# Editing a nanobody against AmmeMemoRadiSam system protein B

The target was AmmeMemoRadiSam system protein B from Thermococci, possibly a single domain of it: MVIASTDMMHYGYAYGYMPFRARGDDLLGRIREWDFRVIQKILEFDYKGMFDEIRKMDHTMCGPGGVATAIVFSRLSGAVEAEVLHYTTSFEVSRSTDAIVGYVSIVMRKA

The starting binder was a 113-residue nanobody: DVQLVESGGGLVQPGGSLRLSCAASESIFRHRMLAWYRQGPGEQRELVAVILADGLTFYADSVKGRFTISRDNAKNMVYLLMSNLRPEDTAVYYCNRSVRAPWGQGTQVTVSS

Computed backbone of the complex, before any changes:
Amino acid sequence: MVIASTDMMHYGYAYGYMPFRARGDDLLGRIREWDFRVIQKILEFDYKGMFDEIRKMDHTMCGPGGVATAIVFSRLSGAVEAEVLHYTTSFEVSRSTDAIVGYVSIVMRKA
Amino acid sequence: DVQLVESGGGLVQPGGSLRLSCAASESIFRHRMLAWYRQGPGEQRELVAVILADGLTFYADSVKGRFTISRDNAKNMVYLLMSNLRPEDTAVYYCNRSVRAPWGQGTQVTVSS
Repeated sequence: MVIASTDMMHYGYAYGYMPFRARGDDLLGRIREWDFRVIQKILEFDYKGMFDEIRKMDHTMCGPGGVATAIVFSRLSGAVEAEVLHYTTSFEVSRSTDAIVGYVSIVMRKA
Repeated sequence: DVQLVESGGGLVQPGGSLRLSCAASESIFRHRMLAWYRQGPGEQRELVAVILADGLTFYADSVKGRFTISRDNAKNMVYLLMSNLRPEDTAVYYCNRSVRAPWGQGTQVTVSS
């Protein structure tokens, strides 16, 4: 069993990264879905596709190389299932929209 | 493999609605995350919607605002409510816990003008 946890998008004026604009709770939903495009590749064990999406989106995920290593190691260890255990944003604590960071935890395991 | 049974597909006009159901065995609900996928004619299977054990959802851009995934843990069911259907939503729909897990037969949704 391998667990990968990482910071996803760094959204906001403070980061110079605002690929979309939205209001209130719709903003958090848009951020979650933006991150999901990368997360989907991780769930598929597709580390090459993960890098392709990051490049296409100019996505600000931290440590994509470490996540790719986790994918490869999990597959070599016989993992066949990947599951998002938790997703959240810094907004849940800070209540700031000037700078929002997504966070994800993903488990990769044998069946 | 026969642990997931999709149903509720059919022929519907553009703008119409359908609710898909996925009956899952008890053991699959221990795998906390469940998802809907679809495969259109000549296309690769694509992820449509995900629901986590805590109820948090994710949607592909192509279905956001039109589709709703939900679960009923007491009945071991996952649902996909599809609204404002378009011809491009025509596909076989599958539920699964992971892309490498065995797939069910799926349920055909056809949106035809």

Residues are numbered sequentially along each chain, without an antibody numbering scheme. The site combined a helical face of the target, including Arg32, Glu33, Phe36 and Leu43, with a strand running through Val80, Glu81, Glu83 and Val84. The binder's CDR2 and nearby framework covered the Phe36 region, CDR1 met the strand, and CDR3 reached toward the target's Phe45 and Arg75.

All structures and binding effects here came from computer prediction, not laboratory measurement. Each mutant was compared with the parent sequence, meaning the best design up to that point.

## 1. Position 100

Leucine in place of Arg100, in CDR3, seemed to do little for predicted binding, so the parent sequence stayed. Both side chains lay against the target's Phe45, Arg75 and Val80. Leucine removed a positive charge from beside Arg75, but that apparent relief brought no clear benefit.

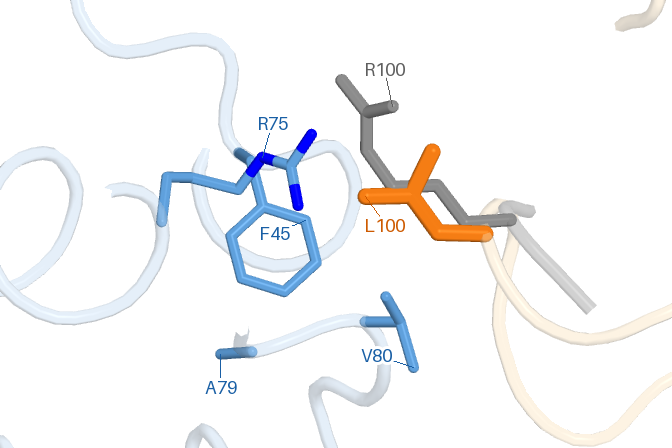
Leucine (orange) in place of Arg100 (gray), with the target's Phe45, Arg75 and Val80 in blue. Each close-up shows one of several predicted models, with close polar atoms joined by dashes; the description keeps to bonds found in a majority of the models.

## 2. Position 100

With glycine in place of Arg100, affinity was predicted to rise, and this mutant became the parent sequence. Glycine only grazed the target's Val80 and Glu81. The binder's Ser98 gained a hydrogen bond to Glu81, while its Val99 left the target's Glu44. Since removing the charge with leucine had not helped, glycine's flexibility may have let the loop settle differently.

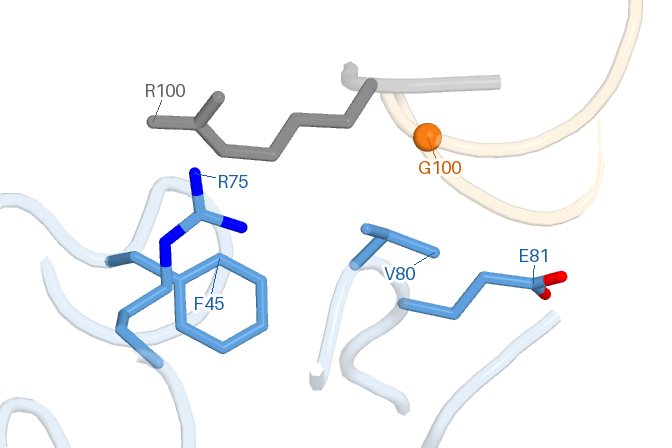
Glycine in place of Arg100, near the target's Phe45, Arg75, Val80 and Glu81.

## 3. Position 99

Proline in place of Val99, in CDR3, was predicted to be affinity-reducing and was dropped. Either residue just brushed the target's Leu43. The binder's Ser98 switched its hydrogen bond from the target's Glu81 to the Ala82 backbone, and its Thr57 lost a backbone hydrogen bond with the target's Arg32. Proline's ring may have constrained the loop unfavorably.

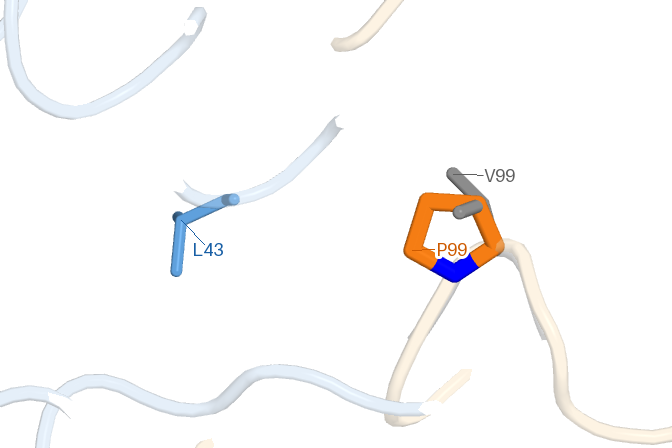
Proline in place of Val99, beside the target's Leu43.

## 4. Position 54

Taken on its own, asparagine in place of Asp54, in CDR2, appeared to favor binding in the model and was carried forward. Aspartate had only skimmed the target's His86, asparagine made no lasting contact, and the binder's Ser98 lost its hydrogen bond to Glu81. The edit removed a negative charge, but the contacts did not explain the gain.

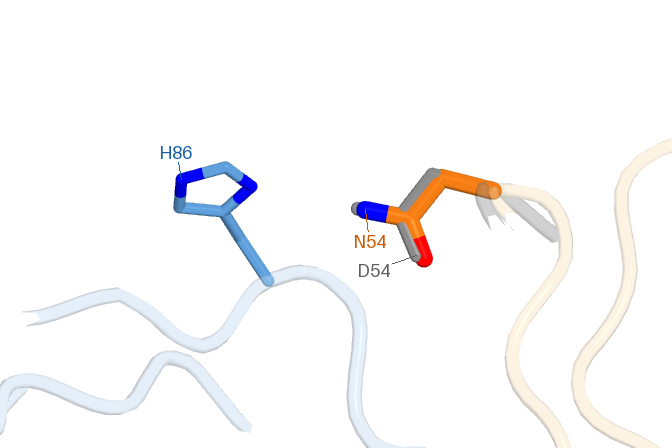
Asparagine in place of Asp54, near the target's His86.

## 5. Position 52

Methionine in place of Leu52, in CDR2, sent predicted binding sharply downward and was discarded. Both residues rested on the target's Val84, but the hydrogen bond between the binder's Thr57 and the target's Arg32 disappeared. Leucine's compact, branched shape may have supported this loop better than a longer, more flexible chain.

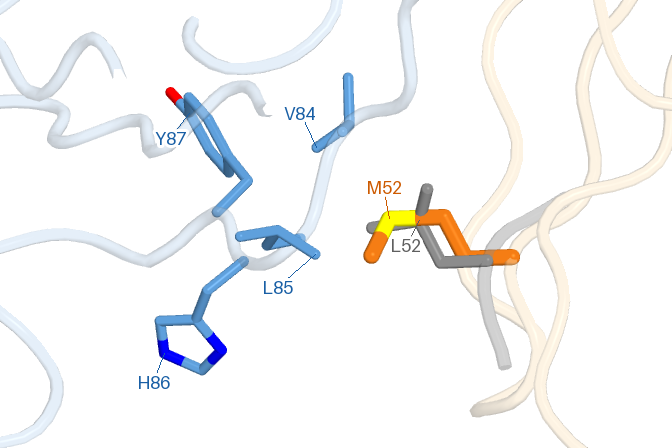
Methionine in place of Leu52, with the target's Val84, His86 and Tyr87.

## 6. Position 33

For asparagine in place of Met33, in CDR1, the predicted outcome was a large loss of affinity, so methionine stayed. It had nestled against the target's Leu43, Glu83 and Val84. Asparagine kept the backbone hydrogen bond to Glu83 and added bonds to Glu83 and the Val84 backbone, while the binder's Asp61 reached the target's Arg37. These additions apparently could not replace the lost nonpolar packing.

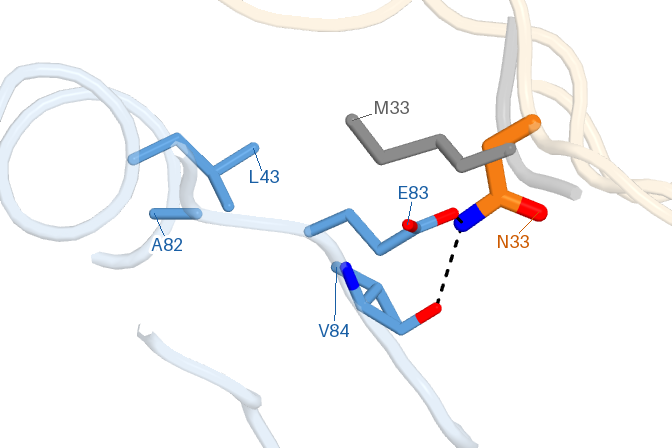
Asparagine in place of Met33, among the target's Leu43, Glu83 and Val84.

## 7. Position 58

Tyrosine in place of Phe58, in CDR2, seemed to hurt predicted binding and was not kept. Phenylalanine had contacted the target's Arg32, Phe36 and Tyr87, whereas tyrosine met Glu33 and Phe36. The binder's Leu47 lost Phe36 and its Leu56 lost Tyr87, although its Leu52 gained Phe36 and its own Arg32 gained packing against Glu83. The added hydroxyl probably disturbed a closely fitted hydrophobic cluster.

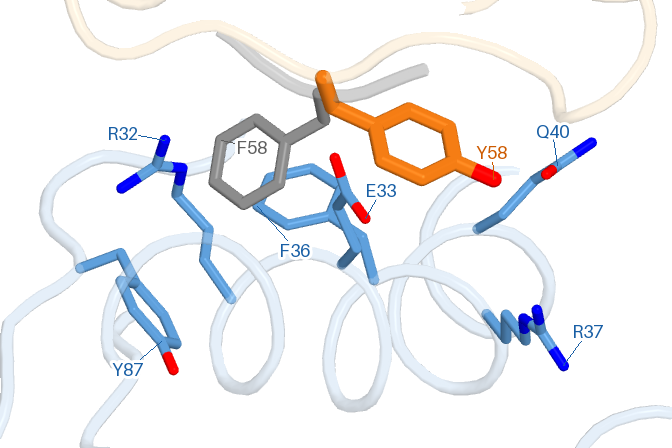
Tyrosine in place of Phe58, with the target's Arg32, Glu33, Phe36 and Tyr87.

## 8. Position 56

If the binder carried phenylalanine in place of Leu56, in CDR2, its affinity was expected to fall, so leucine remained. The ring reached the same target residues, Arg32 and Tyr87, but the binder's neighboring Thr57 lost its backbone hydrogen bond to that arginine. The extra bulk may have nudged the backbone away.

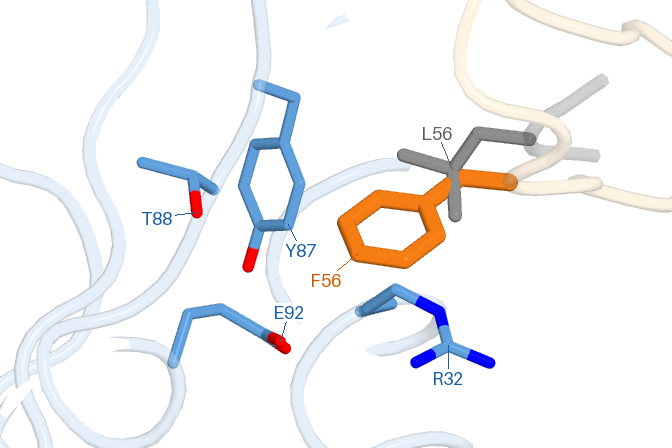
Phenylalanine in place of Leu56, beside the target's Arg32 and Tyr87.

## 9. Position 52

Aspartate in place of Leu52 came out as strongly affinity-reducing in the prediction and was rejected. The mutant could not be placed reliably on the target, so its contacts were unknown. A charge would be a poor partner for the target's nonpolar Val84, and with the methionine result this suggested that both shape and hydrophobicity mattered.

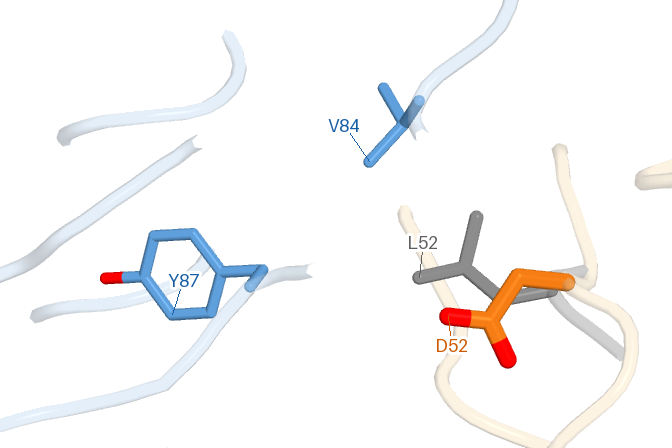
Aspartate in place of Leu52, overlaid on the parent sequence's pose near the target's Val84 and Tyr87.

## 10. Positions 33 and 100

Taken together, tyrosine in place of Met33 and glutamine in place of Gly100 appeared to disfavor modelled binding heavily, and neither was kept. No dependable complex emerged. In the parent sequence, Met33 had fitted against the target's Leu43, Glu83 and Val84, and Gly100 had made a backbone-to-backbone hydrogen bond with Val80. Either larger residue could have interfered.

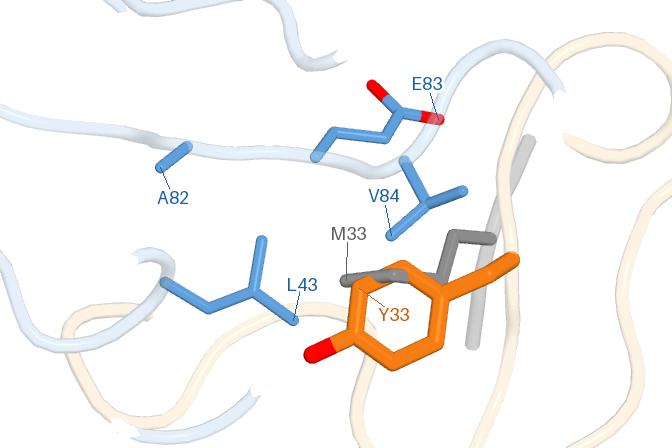
Tyrosine in place of Met33, with the target's Leu43, Glu83 and Val84.

## 11. Position 50

Leucine in place of Val50, in CDR2, moved predicted binding in no clear direction, leaving the parent sequence unchanged. Both residues leaned on the target's Phe36, and the binder's Ser98 regained its hydrogen bond to Glu81. This spot seemed to tolerate a slightly larger aliphatic side chain without rewarding it.

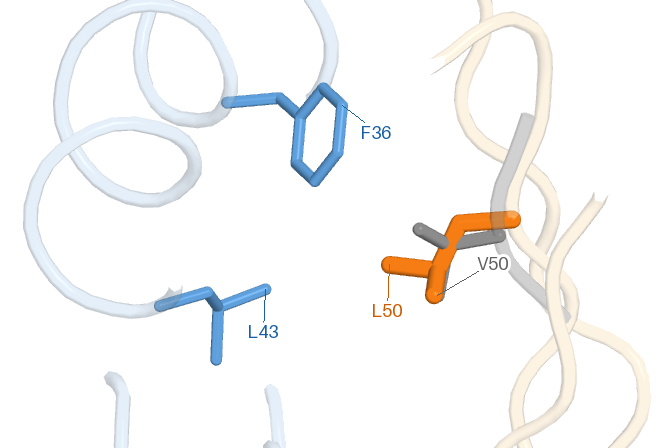
Leucine in place of Val50, near the target's Phe36 and Leu43.

## 12. Position 98

Valine in place of Ser98, in CDR3, gave a large predicted loss of affinity and was dropped. Valine still touched the target's Glu81, but the binder's Thr57 lost its hydrogen bond with the target's Arg32. A branched, nonpolar residue probably suited the space beside this strand less well than a small polar one.

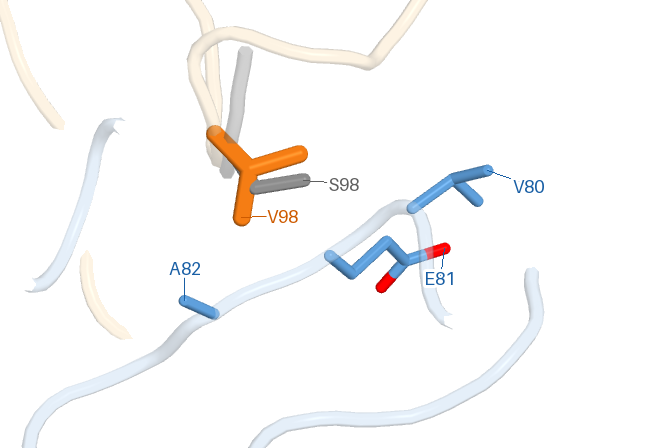
Valine in place of Ser98, alongside the target's Val80, Glu81 and Ala82.

## 13. Positions 97 and 100

Isoleucine in place of Arg97 with tryptophan in place of Gly100 seemed to hurt predicted binding badly, and both were discarded. The binding arrangement was too uncertain to read. Isoleucine could not form Arg97's salt bridge with the target's Glu81, and tryptophan added bulk where glycine had bonded to the Val80 backbone. Their effects could not be separated.

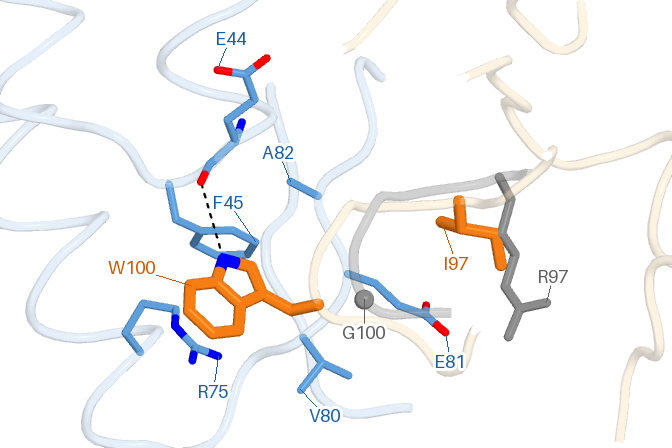
Isoleucine in place of Arg97 and tryptophan in place of Gly100, near the target's Phe45, Arg75, Val80 and Glu81.

## 14. Position 56

With proline in place of Leu56, affinity was expected to fall, and the parent sequence stood. Proline lost the target's Tyr87 and scarcely reached its Arg32, and the binder's Thr57 again lost its hydrogen bond. New contacts from the binder's Arg32 to Glu83 and Ser98 to Glu81 did not compensate. Leucine seemed to offer a fit that neither ring could match.

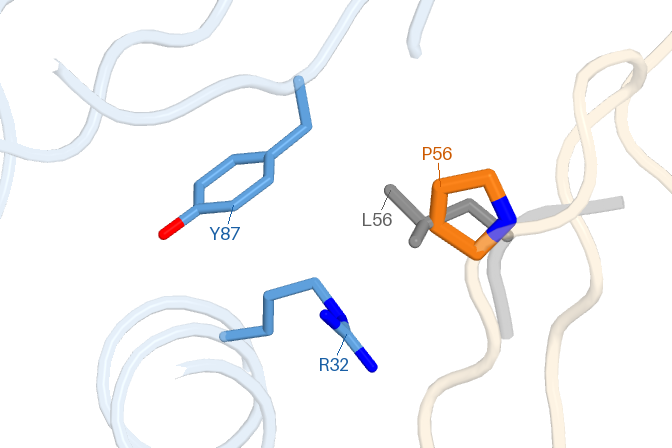
Proline in place of Leu56, with the target's Arg32 and Tyr87.

## 15. Positions 32 and 59

Tyrosine in place of the binder's Arg32, in CDR1, plus proline in place of Tyr59, in CDR2, was predicted to be strongly affinity-reducing. The pair yielded no trustworthy pose and was dropped. The arginine had formed salt bridges with the target's Glu81 and Glu83, despite lying near Arg109, while Tyr59 had lightly touched Glu33 and Phe36. Lost charge pairing, a distorted backbone or both could have been responsible.

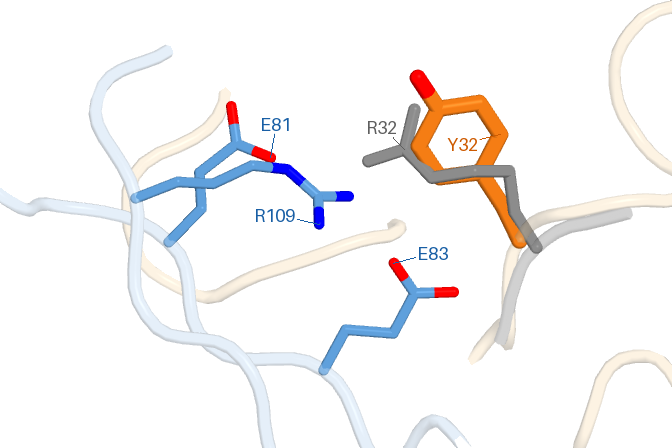
Tyrosine in place of the binder's Arg32, overlaid on the parent sequence's pose near the target's Glu81, Glu83 and Arg109.

## 16. Positions 32 and 52

In combination, histidine in place of the binder's Arg32 and methionine in place of Leu52 appeared to disfavor binding severely in the model, and neither was retained. The complex remained unresolved. Shorter and mostly neutral, histidine would struggle to bridge the target's Glu81 and Glu83. However, methionine alone had already caused a large predicted loss, so histidine's share was unknown.

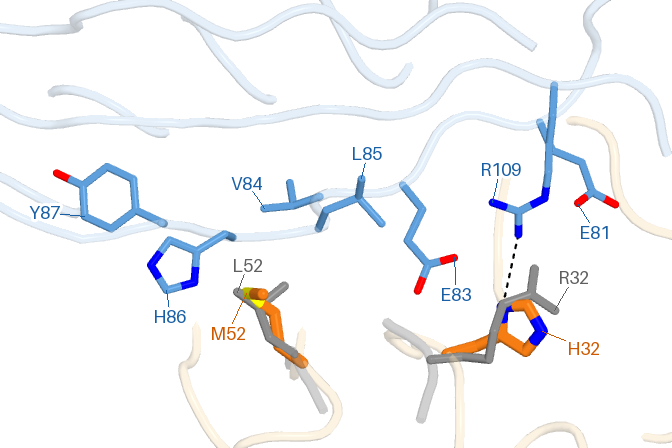
Histidine in place of the binder's Arg32 and methionine in place of Leu52, with the target's Glu81, Glu83, Val84 and Arg109.

## 17. Position 98

Isoleucine in place of Ser98 pushed predicted binding steeply downward and was rejected. Serine had sat against the target's Glu81, but no convincing placement was found for the mutant. Like valine, isoleucine branches next to the backbone and lacks a hydroxyl, which strengthened the case for a small polar residue here.

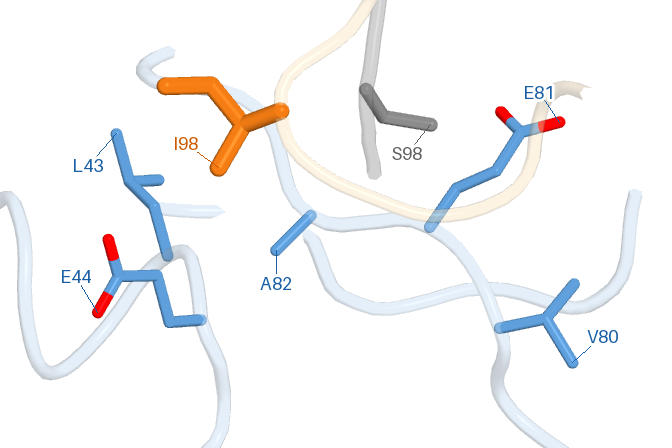
Isoleucine in place of Ser98, near the target's Leu43, Glu81 and Ala82.

## 18. Positions 100 and 101

For leucine in place of Gly100 and leucine in place of Ala101, the predicted outcome was a gain of affinity, making this the parent sequence. Leu100 exchanged glycine's backbone hydrogen bond for packing against the target's Phe45, Arg75 and Val80. Leu101 covered Val80 and Glu81, where alanine had only brushed Glu81. The binder's Ser98 bonded to the Ala82 backbone and its Val99 returned to Glu44, though its Arg32 lost the Glu83 salt bridge. Broader nonpolar coverage plausibly helped, but neither edit was tested alone in this background.

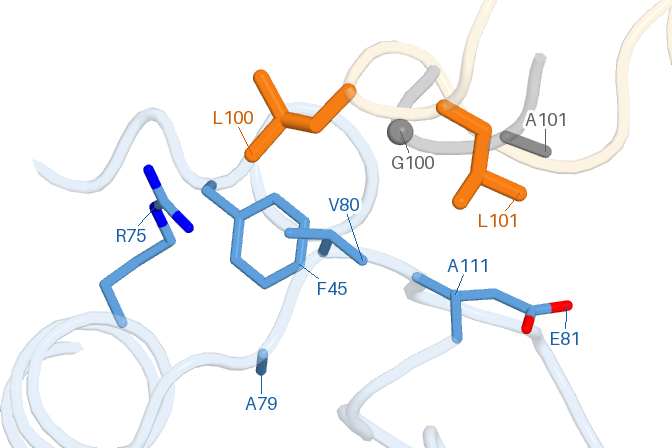
Leucines in place of Gly100 and Ala101, against the target's Phe45, Arg75, Val80 and Glu81.

## 19. Positions 31 and 98

Leucine in place of His31, in CDR1, with valine in place of Ser98 seemed to hurt predicted binding greatly, and both were dropped. Position 31 stayed in marginal contact with the target's Glu83. Val98 traded Glu81 for Leu43 and bonded to Ala82 through its backbone, while the binder's Leu101 also lost Glu81. Valine's earlier result made it the likelier cause, though the leucine's effect was not isolated.

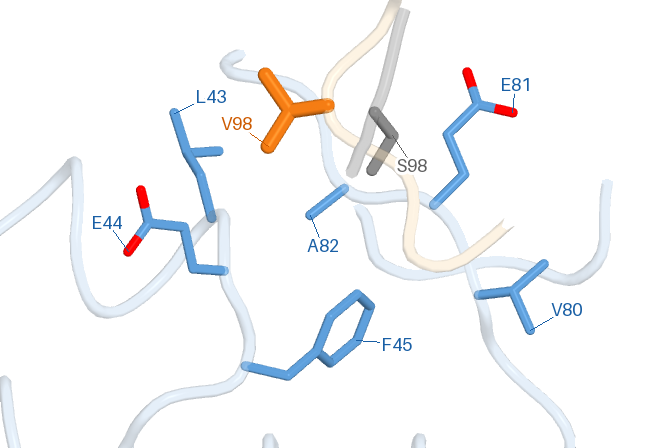
Valine in place of Ser98, with the target's Leu43, Glu81 and Ala82.

## What the target wants from a binder

The best design was mutant 18, with asparagine in place of Asp54 and leucines in place of Arg100 and Ala101. It was predicted to bind far better than the start, with moderate confidence in its modelled interface.

Its sequence was: DVQLVESGGGLVQPGGSLRLSCAASESIFRHRMLAWYRQGPGEQRELVAVILANGLTFYADSVKGRFTISRDNAKNMVYLLMSNLRPEDTAVYYCNRSVLLPWGQGTQVTVSS

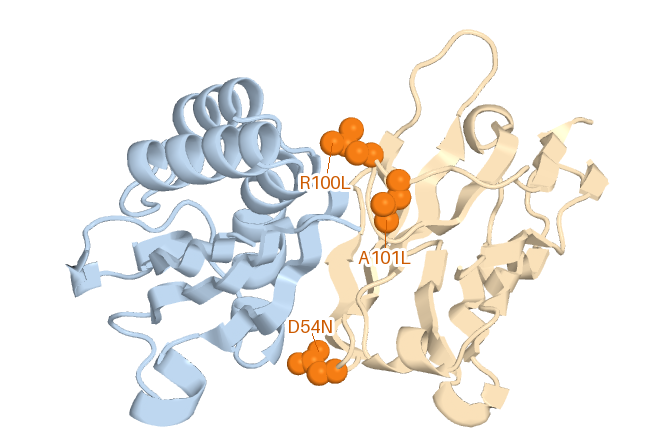
The final complex, with the target pale blue, the binder pale orange and the side chains that differ from the start as orange spheres.

The predictions favored closely fitted hydrophobic side chains across the center of the site. The binder's Met33 covered the target's Leu43 and Val84, Leu52 also met Val84, and Leu47, Val50 and Phe58 gathered on Phe36, with valine or leucine acceptable at position 50. Leu56 and Phe58 shared the target's Arg32 and Tyr87. In CDR3, the favored leucine pair at 100 and 101 covered the patch around the target's Phe45 and Val80.

Among the polar positions, the predictions favored small Ser98 beside the target's strand and neutral asparagine at 54. The binder's Arg32 and Arg97 paired with the target's Glu81, and Lys64 with Glu33. These charges looked worth keeping, although none was tested alone.

The predictions argued against polar replacements at binder positions 33, 52 and 58, methionine at 52, phenylalanine at 56, proline at 56 or 99, and branched hydrophobic residues at 98. Extra hydrogen bonds were no reliable guide, especially when they came at the expense of nonpolar packing.